Biochemist: The target is the SlyX homolog from Pseudomonas syringae pv. tomato: MNLEERVMELESRMAFQDDTIQALNDVLVKQRREFDHLQQQMAAMIKRQEEMGSQFDTFEEDAPPPHY

The starting design is an 85-residue minibinder: SEWKQLLRFVQQKHRWAEGTKGAIKALLAQNQGHLAENSGSKHAAYLKEQIRKLKADLRAAKAPIAGFEGQMATWRRMIEIEDNQ

Here is the predicted structure of the unmutated complex.
Amino acid sequence: MNLEERVMELESRMAFQDDTIQALNDVLVKQRREFDHLQQQMAAMIKRQEEMGSQFDTFEEDAPPPHY
Amino acid sequence: SEWKQLLRFVQQKHRWAEGTKGAIKALLAQNQGHLAENSGSKHAAYLKEQIRKLKADLRAAKAPIAGFEGQMATWRRMIEIEDNQ
Repeated sequence: MNLEERVMELESRMAFQDDTIQALNDVLVKQRREFDHLQQQMAAMIKRQEEMGSQFDTFEEDAPPPHY
Repeated sequence: SEWKQLLRFVQQKHRWAEGTKGAIKALLAQNQGHLAENSGSKHAAYLKEQIRKLKADLRAAKAPIAGFEGQMATWRRMIEIEDNQ
């Protein structure tokens, strides 16, 4: 392949690459959003589980006074 | 259980994030090869700028992977706690 043909092939590949990089950047933004949403869901589920456990583990009012 | 459903979902997102990093790494290597073959061409500055962008993207691609790995560890712990009731 001569130099002119190599340059033309490179130019053709460059035409798609800007769009490809933009699509990859968009995916990275989406992944950050998905992580944040999942983190919020996890926190909510942990909080619900802790509240249920607290309802069943309320022995501190029955504990002897302060020699704790 | 709801914890197991969420674990499967995070595992899917983790696999996608690994694939995205791999795609960026492959494209980076391709552009570095093009620059080495065409360092004297009128396109060398463009290729250097593309390499700069892809290196930044590669660095950014690591955070979601680490984040989902942390979430998977938390999900597995909660499932283990549930199974030991």

How does it sit?

Structural biologist: All structures and outcomes here are model predictions, so experiments might show something different. Two binder helices run along a long target helix. Near their connecting loop, they meet target L10, R13 and M14. Their middles cover target I21, L24 and L28, between the polar Q17 and Q31, and their far ends reach target F35, L38, M42 and M45.

Biochemist: Call the best design so far the reference, and build each round on it. What does W3F/H34D/D57Q do to the start?

Structural biologist: It is predicted to boost binding and becomes the reference. Binder D34 forms a salt bridge with target R13, where histidine made a hydrogen bond. Binder position 57 trades contact with target L28 for a hydrogen bond to the backbone of I21, which glutamine can donate and aspartate cannot. The smaller F3 keeps target M45 but loses I46. The mutations arrive together, so none can take the credit alone.

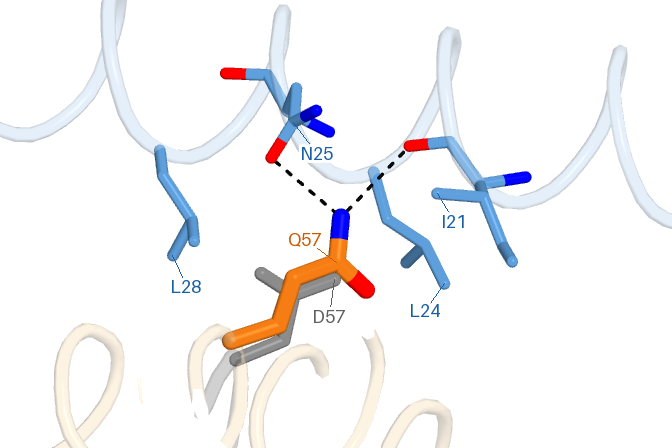
D57Q near target I21, L24, N25 and L28, with the old side chain gray, the new one orange and target residues blue. The close-ups each come from a single predicted structure, whose polar contacts are dashed; some don't hold up in repeat predictions, and the text doesn't count them.

Biochemist: What about N31V, in the first helix?

Structural biologist: The modelled interface improves, and V31 is carried forward. Asparagine hydrogen-bonds to target Q17, whereas valine rests against it, and binder Q30 and D34 take up the hydrogen bonding. Plausibly, Q17 gains nonpolar cover while its amide stays satisfied.

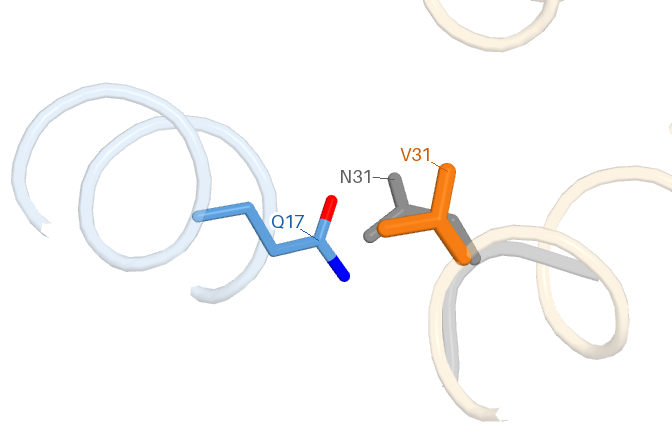
N31V beside target Q17.

Biochemist: And Q30F, next door?

Structural biologist: That is predicted to be neutral, so the reference stays. Phenylalanine cannot replace the hydrogen bond to target Q17 and only grazes it. Binder Y46 also loses its bond to target D18, while binder M78 gains contact with target I46, perhaps compensating.

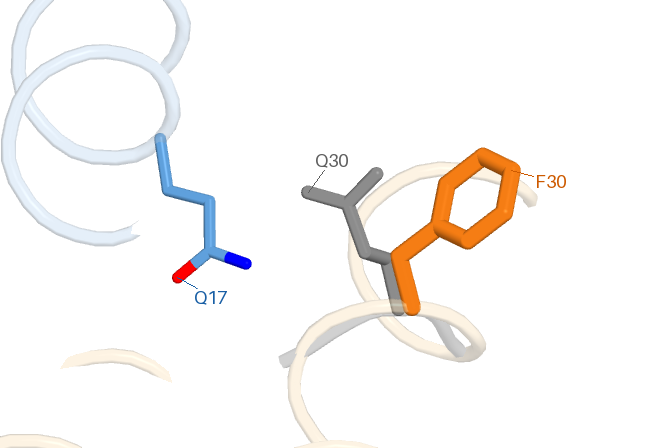
Q30F beside target Q17.

Biochemist: How does W16M/D34R fare?

Structural biologist: Predicted binding is about the same, and neither mutation is kept. Binder W16 spreads across target V27, K30, Q31 and E34, while methionine just brushes Q31. Binder R34 still hydrogen-bonds to target Q17, but puts a positive charge beside R13 in place of the salt bridge. The contacts don't explain this tolerance well, though it suggests the bridge is dispensable.

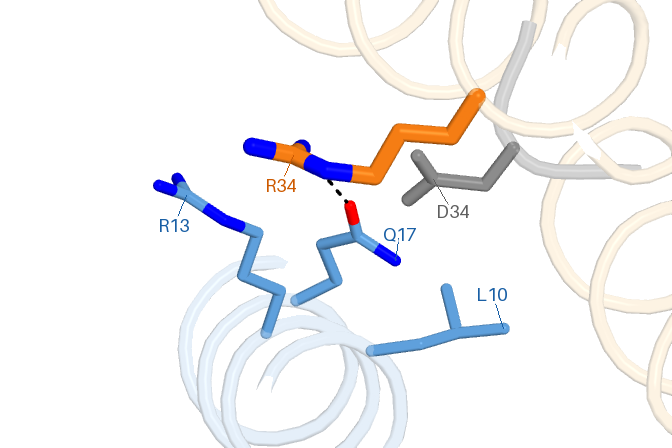
D34R with target L10, R13 and Q17.

Biochemist: What happens with E2W/F68I/Q71I?

Structural biologist: It is expected to be a weaker binder and is set aside. In the reference, binder F68 and Q71 lie against target F35, and Q71 hydrogen-bonds to the F35 backbone and to Q39. The variant sits differently: both isoleucines meet target L28, and binder position 2 moves from target M45 to L38. Losing the grip around F35 may cause the shift, but no mutation is isolated.

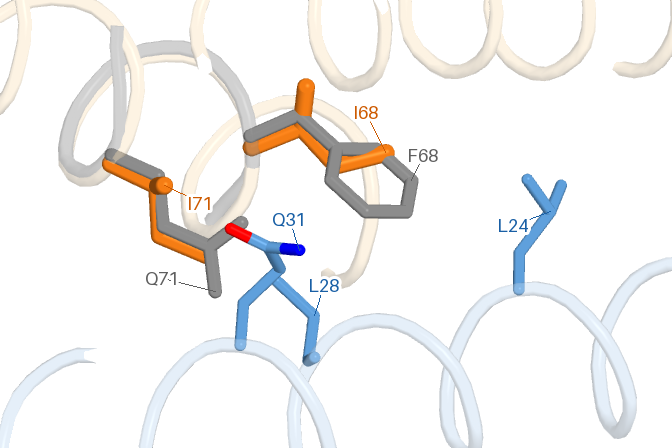
Q71I and F68I with target L24, L28 and Q31, the old binder overlaid on the new pose.

Biochemist: And T20L, midway along the binder's first helix?

Structural biologist: This is predicted to diminish binding, so threonine stays. It touches target V27 and hydrogen-bonds to Q31, whereas leucine ends up against target Q17, T20 and I21 in a different pose. Leucine is larger and has no hydroxyl, so I infer that a small polar side chain here helps align the helices.

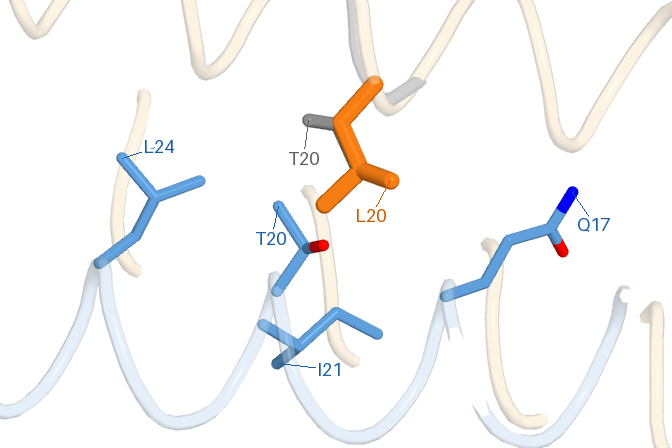
Binder T20L with target Q17, T20, I21 and L24, the old binder overlaid on the new pose.

Biochemist: What comes of W16S/K42H/F68A?

Structural biologist: The modelled interface deteriorates, and the reference stands. The binder is again repositioned. S16 meets target L24 instead of the patch from V27 to E34, A68 meets target L28 instead of F35, and loop position 42 skims target E4 instead of E11. Removing two aromatic side chains at once may leave too little surface to hold the original placement.

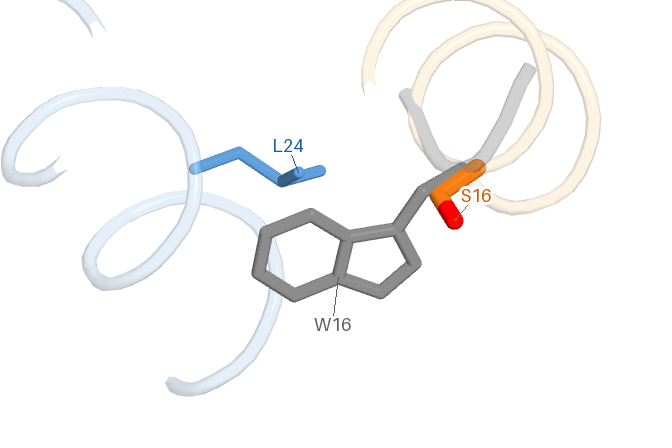
W16S with target L24, the old binder overlaid on the new pose.

Biochemist: How about F68M/W75V, in the second helix?

Structural biologist: The pair is predicted to be neutral and is not adopted. Binder M68 still lies against target F35, suggesting that a long, flexible hydrophobic chain can stand in for the ring. Binder V75 retains target M42 but loses M45, while binder L6 gains contact with M42.

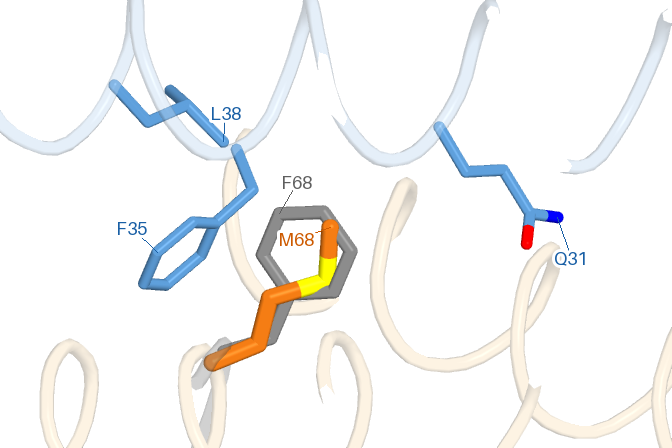
F68M among target Q31, F35 and L38.

Biochemist: What does Q30A do?

Structural biologist: Expected binding hardly changes, and glutamine remains. Alanine gives up the hydrogen bond to target Q17 and scarcely reaches it. Since phenylalanine is tolerated too, that bond probably contributes little.

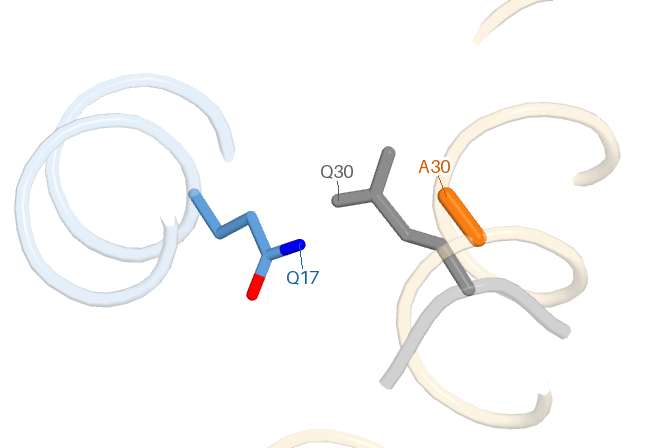
Q30A beside target Q17.

Biochemist: And Y46H/P64T?

Structural biologist: It is predicted to be slightly beneficial and becomes the reference. Binder H46 touches target M14 and hydrogen-bonds to D18, as tyrosine does, and T64 meets target Q31, as proline does. Binder Q50 gains hydrogen bonds to target Q17 and the M14 backbone, although binder D34 and Q57 lose theirs to target Q17 and N25. Replacing a proline could ease the second helix, but this round cannot separate the mutations.

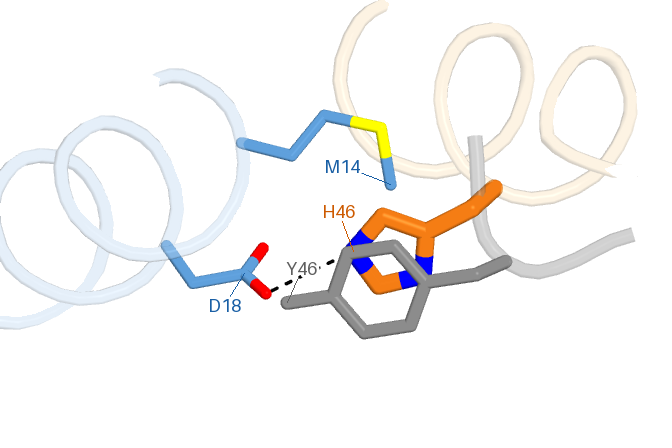
Y46H with target M14 and D18.

Biochemist: What is the effect of W16E/H43F?

Structural biologist: The modelled interface is about as good as before, so neither is retained. Binder F43 keeps histidine's contacts with target L10, E11 and M14 and adds V7, but forfeits the hydrogen bond to E11. Binder E16 loses tryptophan's broad coverage and sits near the similarly charged target E34. Added nonpolar contact at 43 may offset the missing bond.

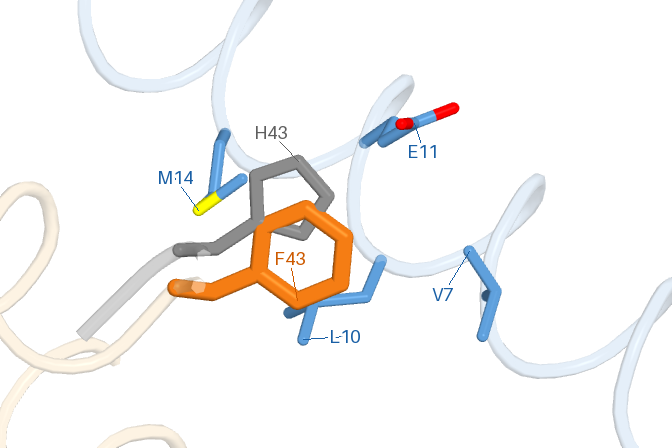
H43F among target V7, L10, E11 and M14.

Biochemist: How does Q71M compare?

Structural biologist: It is predicted to be neutral, leaving the reference unchanged. Methionine lies along target F35, L38 and Q39 without glutamine's hydrogen bonds or its contact with M42. Those bonds therefore seem optional when a similarly slender, flexible side chain fills the space.

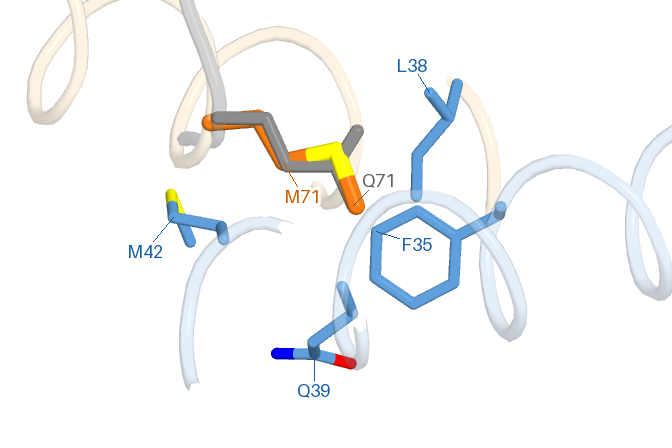
Q71M with target F35, L38, Q39 and M42.

Biochemist: And W75S/M78N, toward the binder's C-terminus?

Structural biologist: Predicted binding stays level, and the pair is dropped. Tryptophan covers target M42 and M45, whereas serine hardly reaches M42. Position 78 is peripheral with either residue. Binder F3 and L6 pick up target I46 and M42, respectively, so the first helix may fill in for the second.

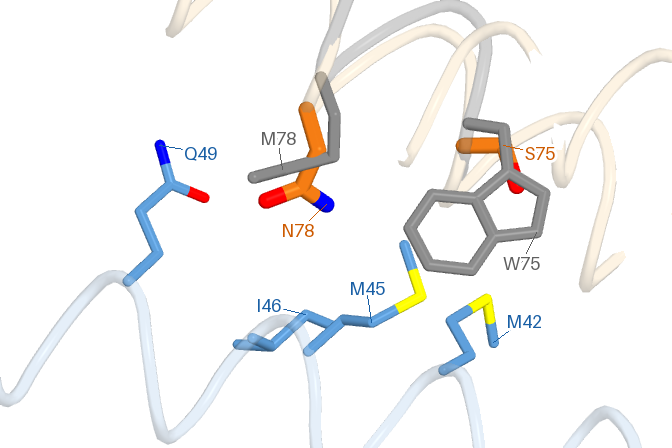
W75S and M78N near target M42, M45, I46 and Q49.

Biochemist: What about W16E/W75L?

Structural biologist: This variant is expected to bind about as well as the reference, which stays. Binder E16 gives up contact with target V27, K30 and Q31 and approaches the negative E34. Binder L75 holds target M42 but not M45. Again the first helix adds contacts, with L6 reaching target L38 and Q41.

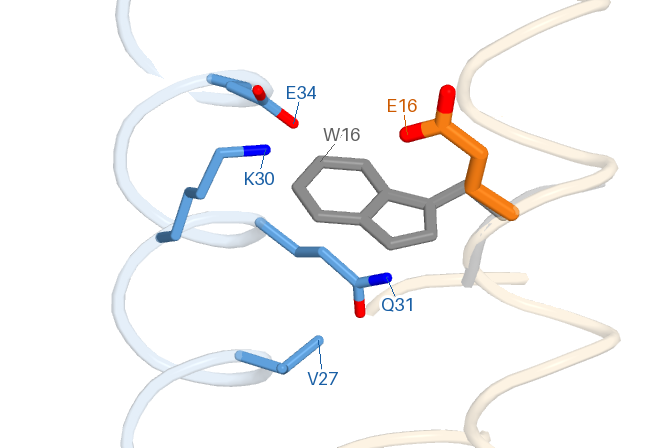
W16E with target V27, K30, Q31 and E34.

Biochemist: What does W16K give?

Structural biologist: It is predicted to be neutral and is not taken forward. Lysine loses the ring's contacts with target V27, K30 and Q31, but the binder backbone at 16 still hydrogen-bonds to Q31, an interaction that needs no particular side chain.

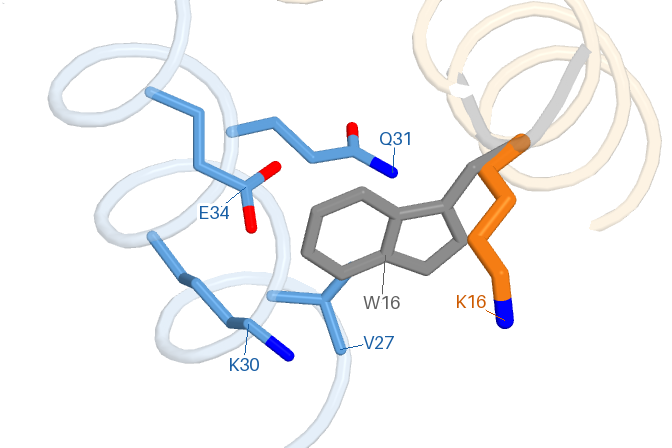
W16K with target V27, K30, Q31 and E34.

Biochemist: And W16E by itself?

Structural biologist: Modelled binding is essentially unchanged, so tryptophan remains. The backbone bond to target Q31 persists, while the ring's contacts vanish and the carboxylate lies near target E34. With either charge tolerated, the side chain at 16 appears to matter little, however extensive tryptophan's contacts look.

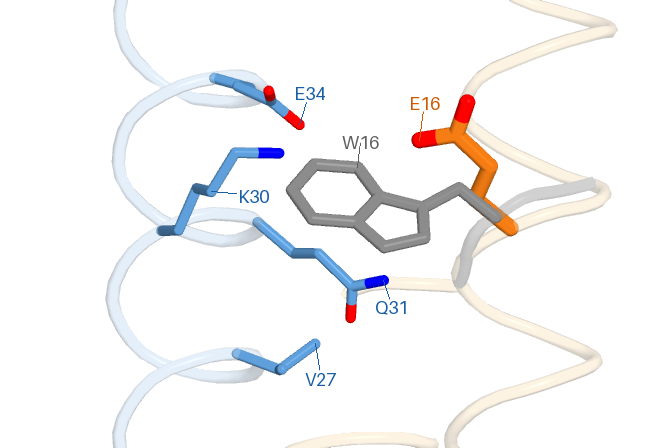
W16E beside target V27, K30, Q31 and E34.

Biochemist: How does Q50N/A61I turn out?

Structural biologist: It is predicted to be neutral, and the reference holds. The shorter binder N50 keeps target D18 and I21 but loses the hydrogen bonds to Q17 and the M14 backbone. Binder I61 settles against target L28, which alanine only skims, while binder T20 and I24 lose that contact. The first helix also reaches P66, H67 and Y68 in the target's tail. Gains and losses may cancel.

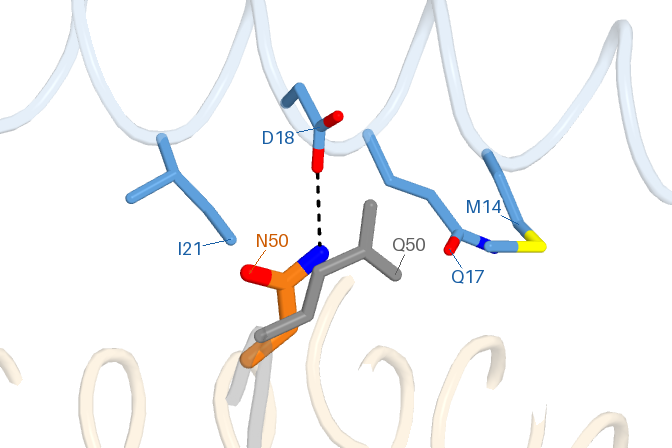
Q50N with target M14, Q17, D18 and I21.

Biochemist: What happens with Q71Y?

Structural biologist: It is predicted to be slightly deleterious and is not kept. Tyrosine preserves the hydrogen bond to the target F35 backbone and touches F35, L38, Q39 and M42, but no longer bonds to Q39. That loss alone is an unlikely cause, since methionine lacks the bond too. The bulky ring may instead disturb its neighbors: binder T64 loses target Q31, and binder W75 loses target M45.

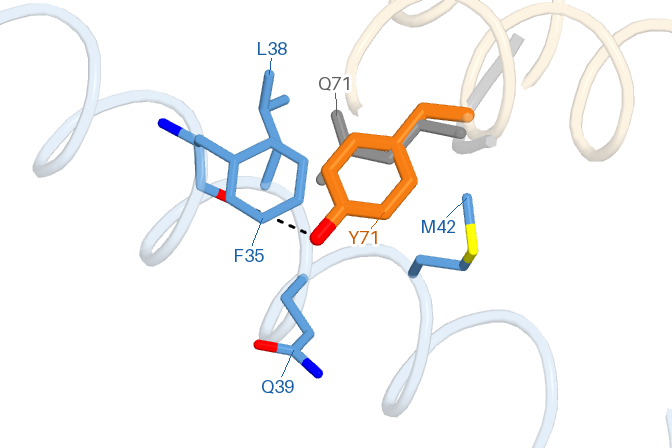
Q71Y with target F35, L38, Q39 and M42.

Biochemist: Which design comes out best overall?

Structural biologist: The one carrying W3F/N31V/H34D/Y46H/D57Q/P64T. It is expected to be a far stronger binder than the start, and its interface is predicted with confidence. Its sequence is: SEFKQLLRFVQQKHRWAEGTKGAIKALLAQVQGDLAENSGSKHAAHLKEQIRKLKAQLRAAKATIAGFEGQMATWRRMIEIEDNQ

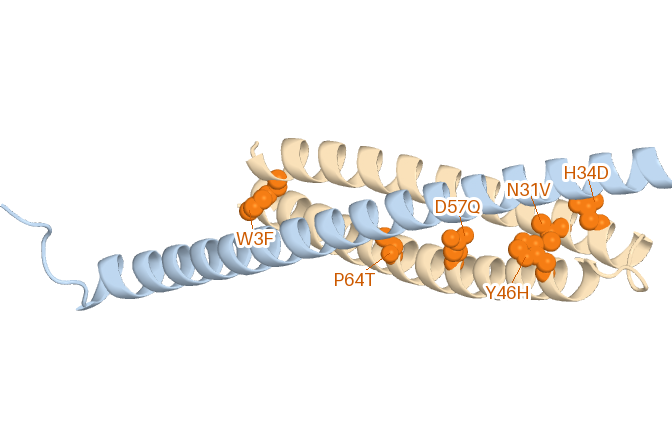
The whole final complex, with the target pale blue, the binder pale orange and side chains that differ from the start as orange spheres.

Biochemist: So what does this target want from a binder?

Structural biologist: The predictions favor two helices that cover its long hydrophobic stripe and offer polar partners along the edges. Around target Q17, they favor a small hydrophobic valine at binder 31, the only gain traced to a single mutation. Binder H46 and Q50 hydrogen-bond to target D18, while binder I24 and L54, never varied, cover target L24, L28 and I21. Binder F3, D34 and Q57 are favored as a group, and H46 and T64 slightly as a pair.

Keeping the pose seems to call for a small polar threonine at binder 20, facing target Q31, and a sizeable hydrophobic residue at 68, phenylalanine or methionine, against target F35. Binder 71 suits a flexible, unbranched glutamine or methionine. Binder positions 16, 30 and 75 accept quite different side chains.

The predictions argue against leucine at 20 and, mildly, tyrosine at 71. Isoleucine or alanine at 68 also deserves caution, since each appears, alongside other mutations, in a design that shifts on the target and is expected to bind more weakly.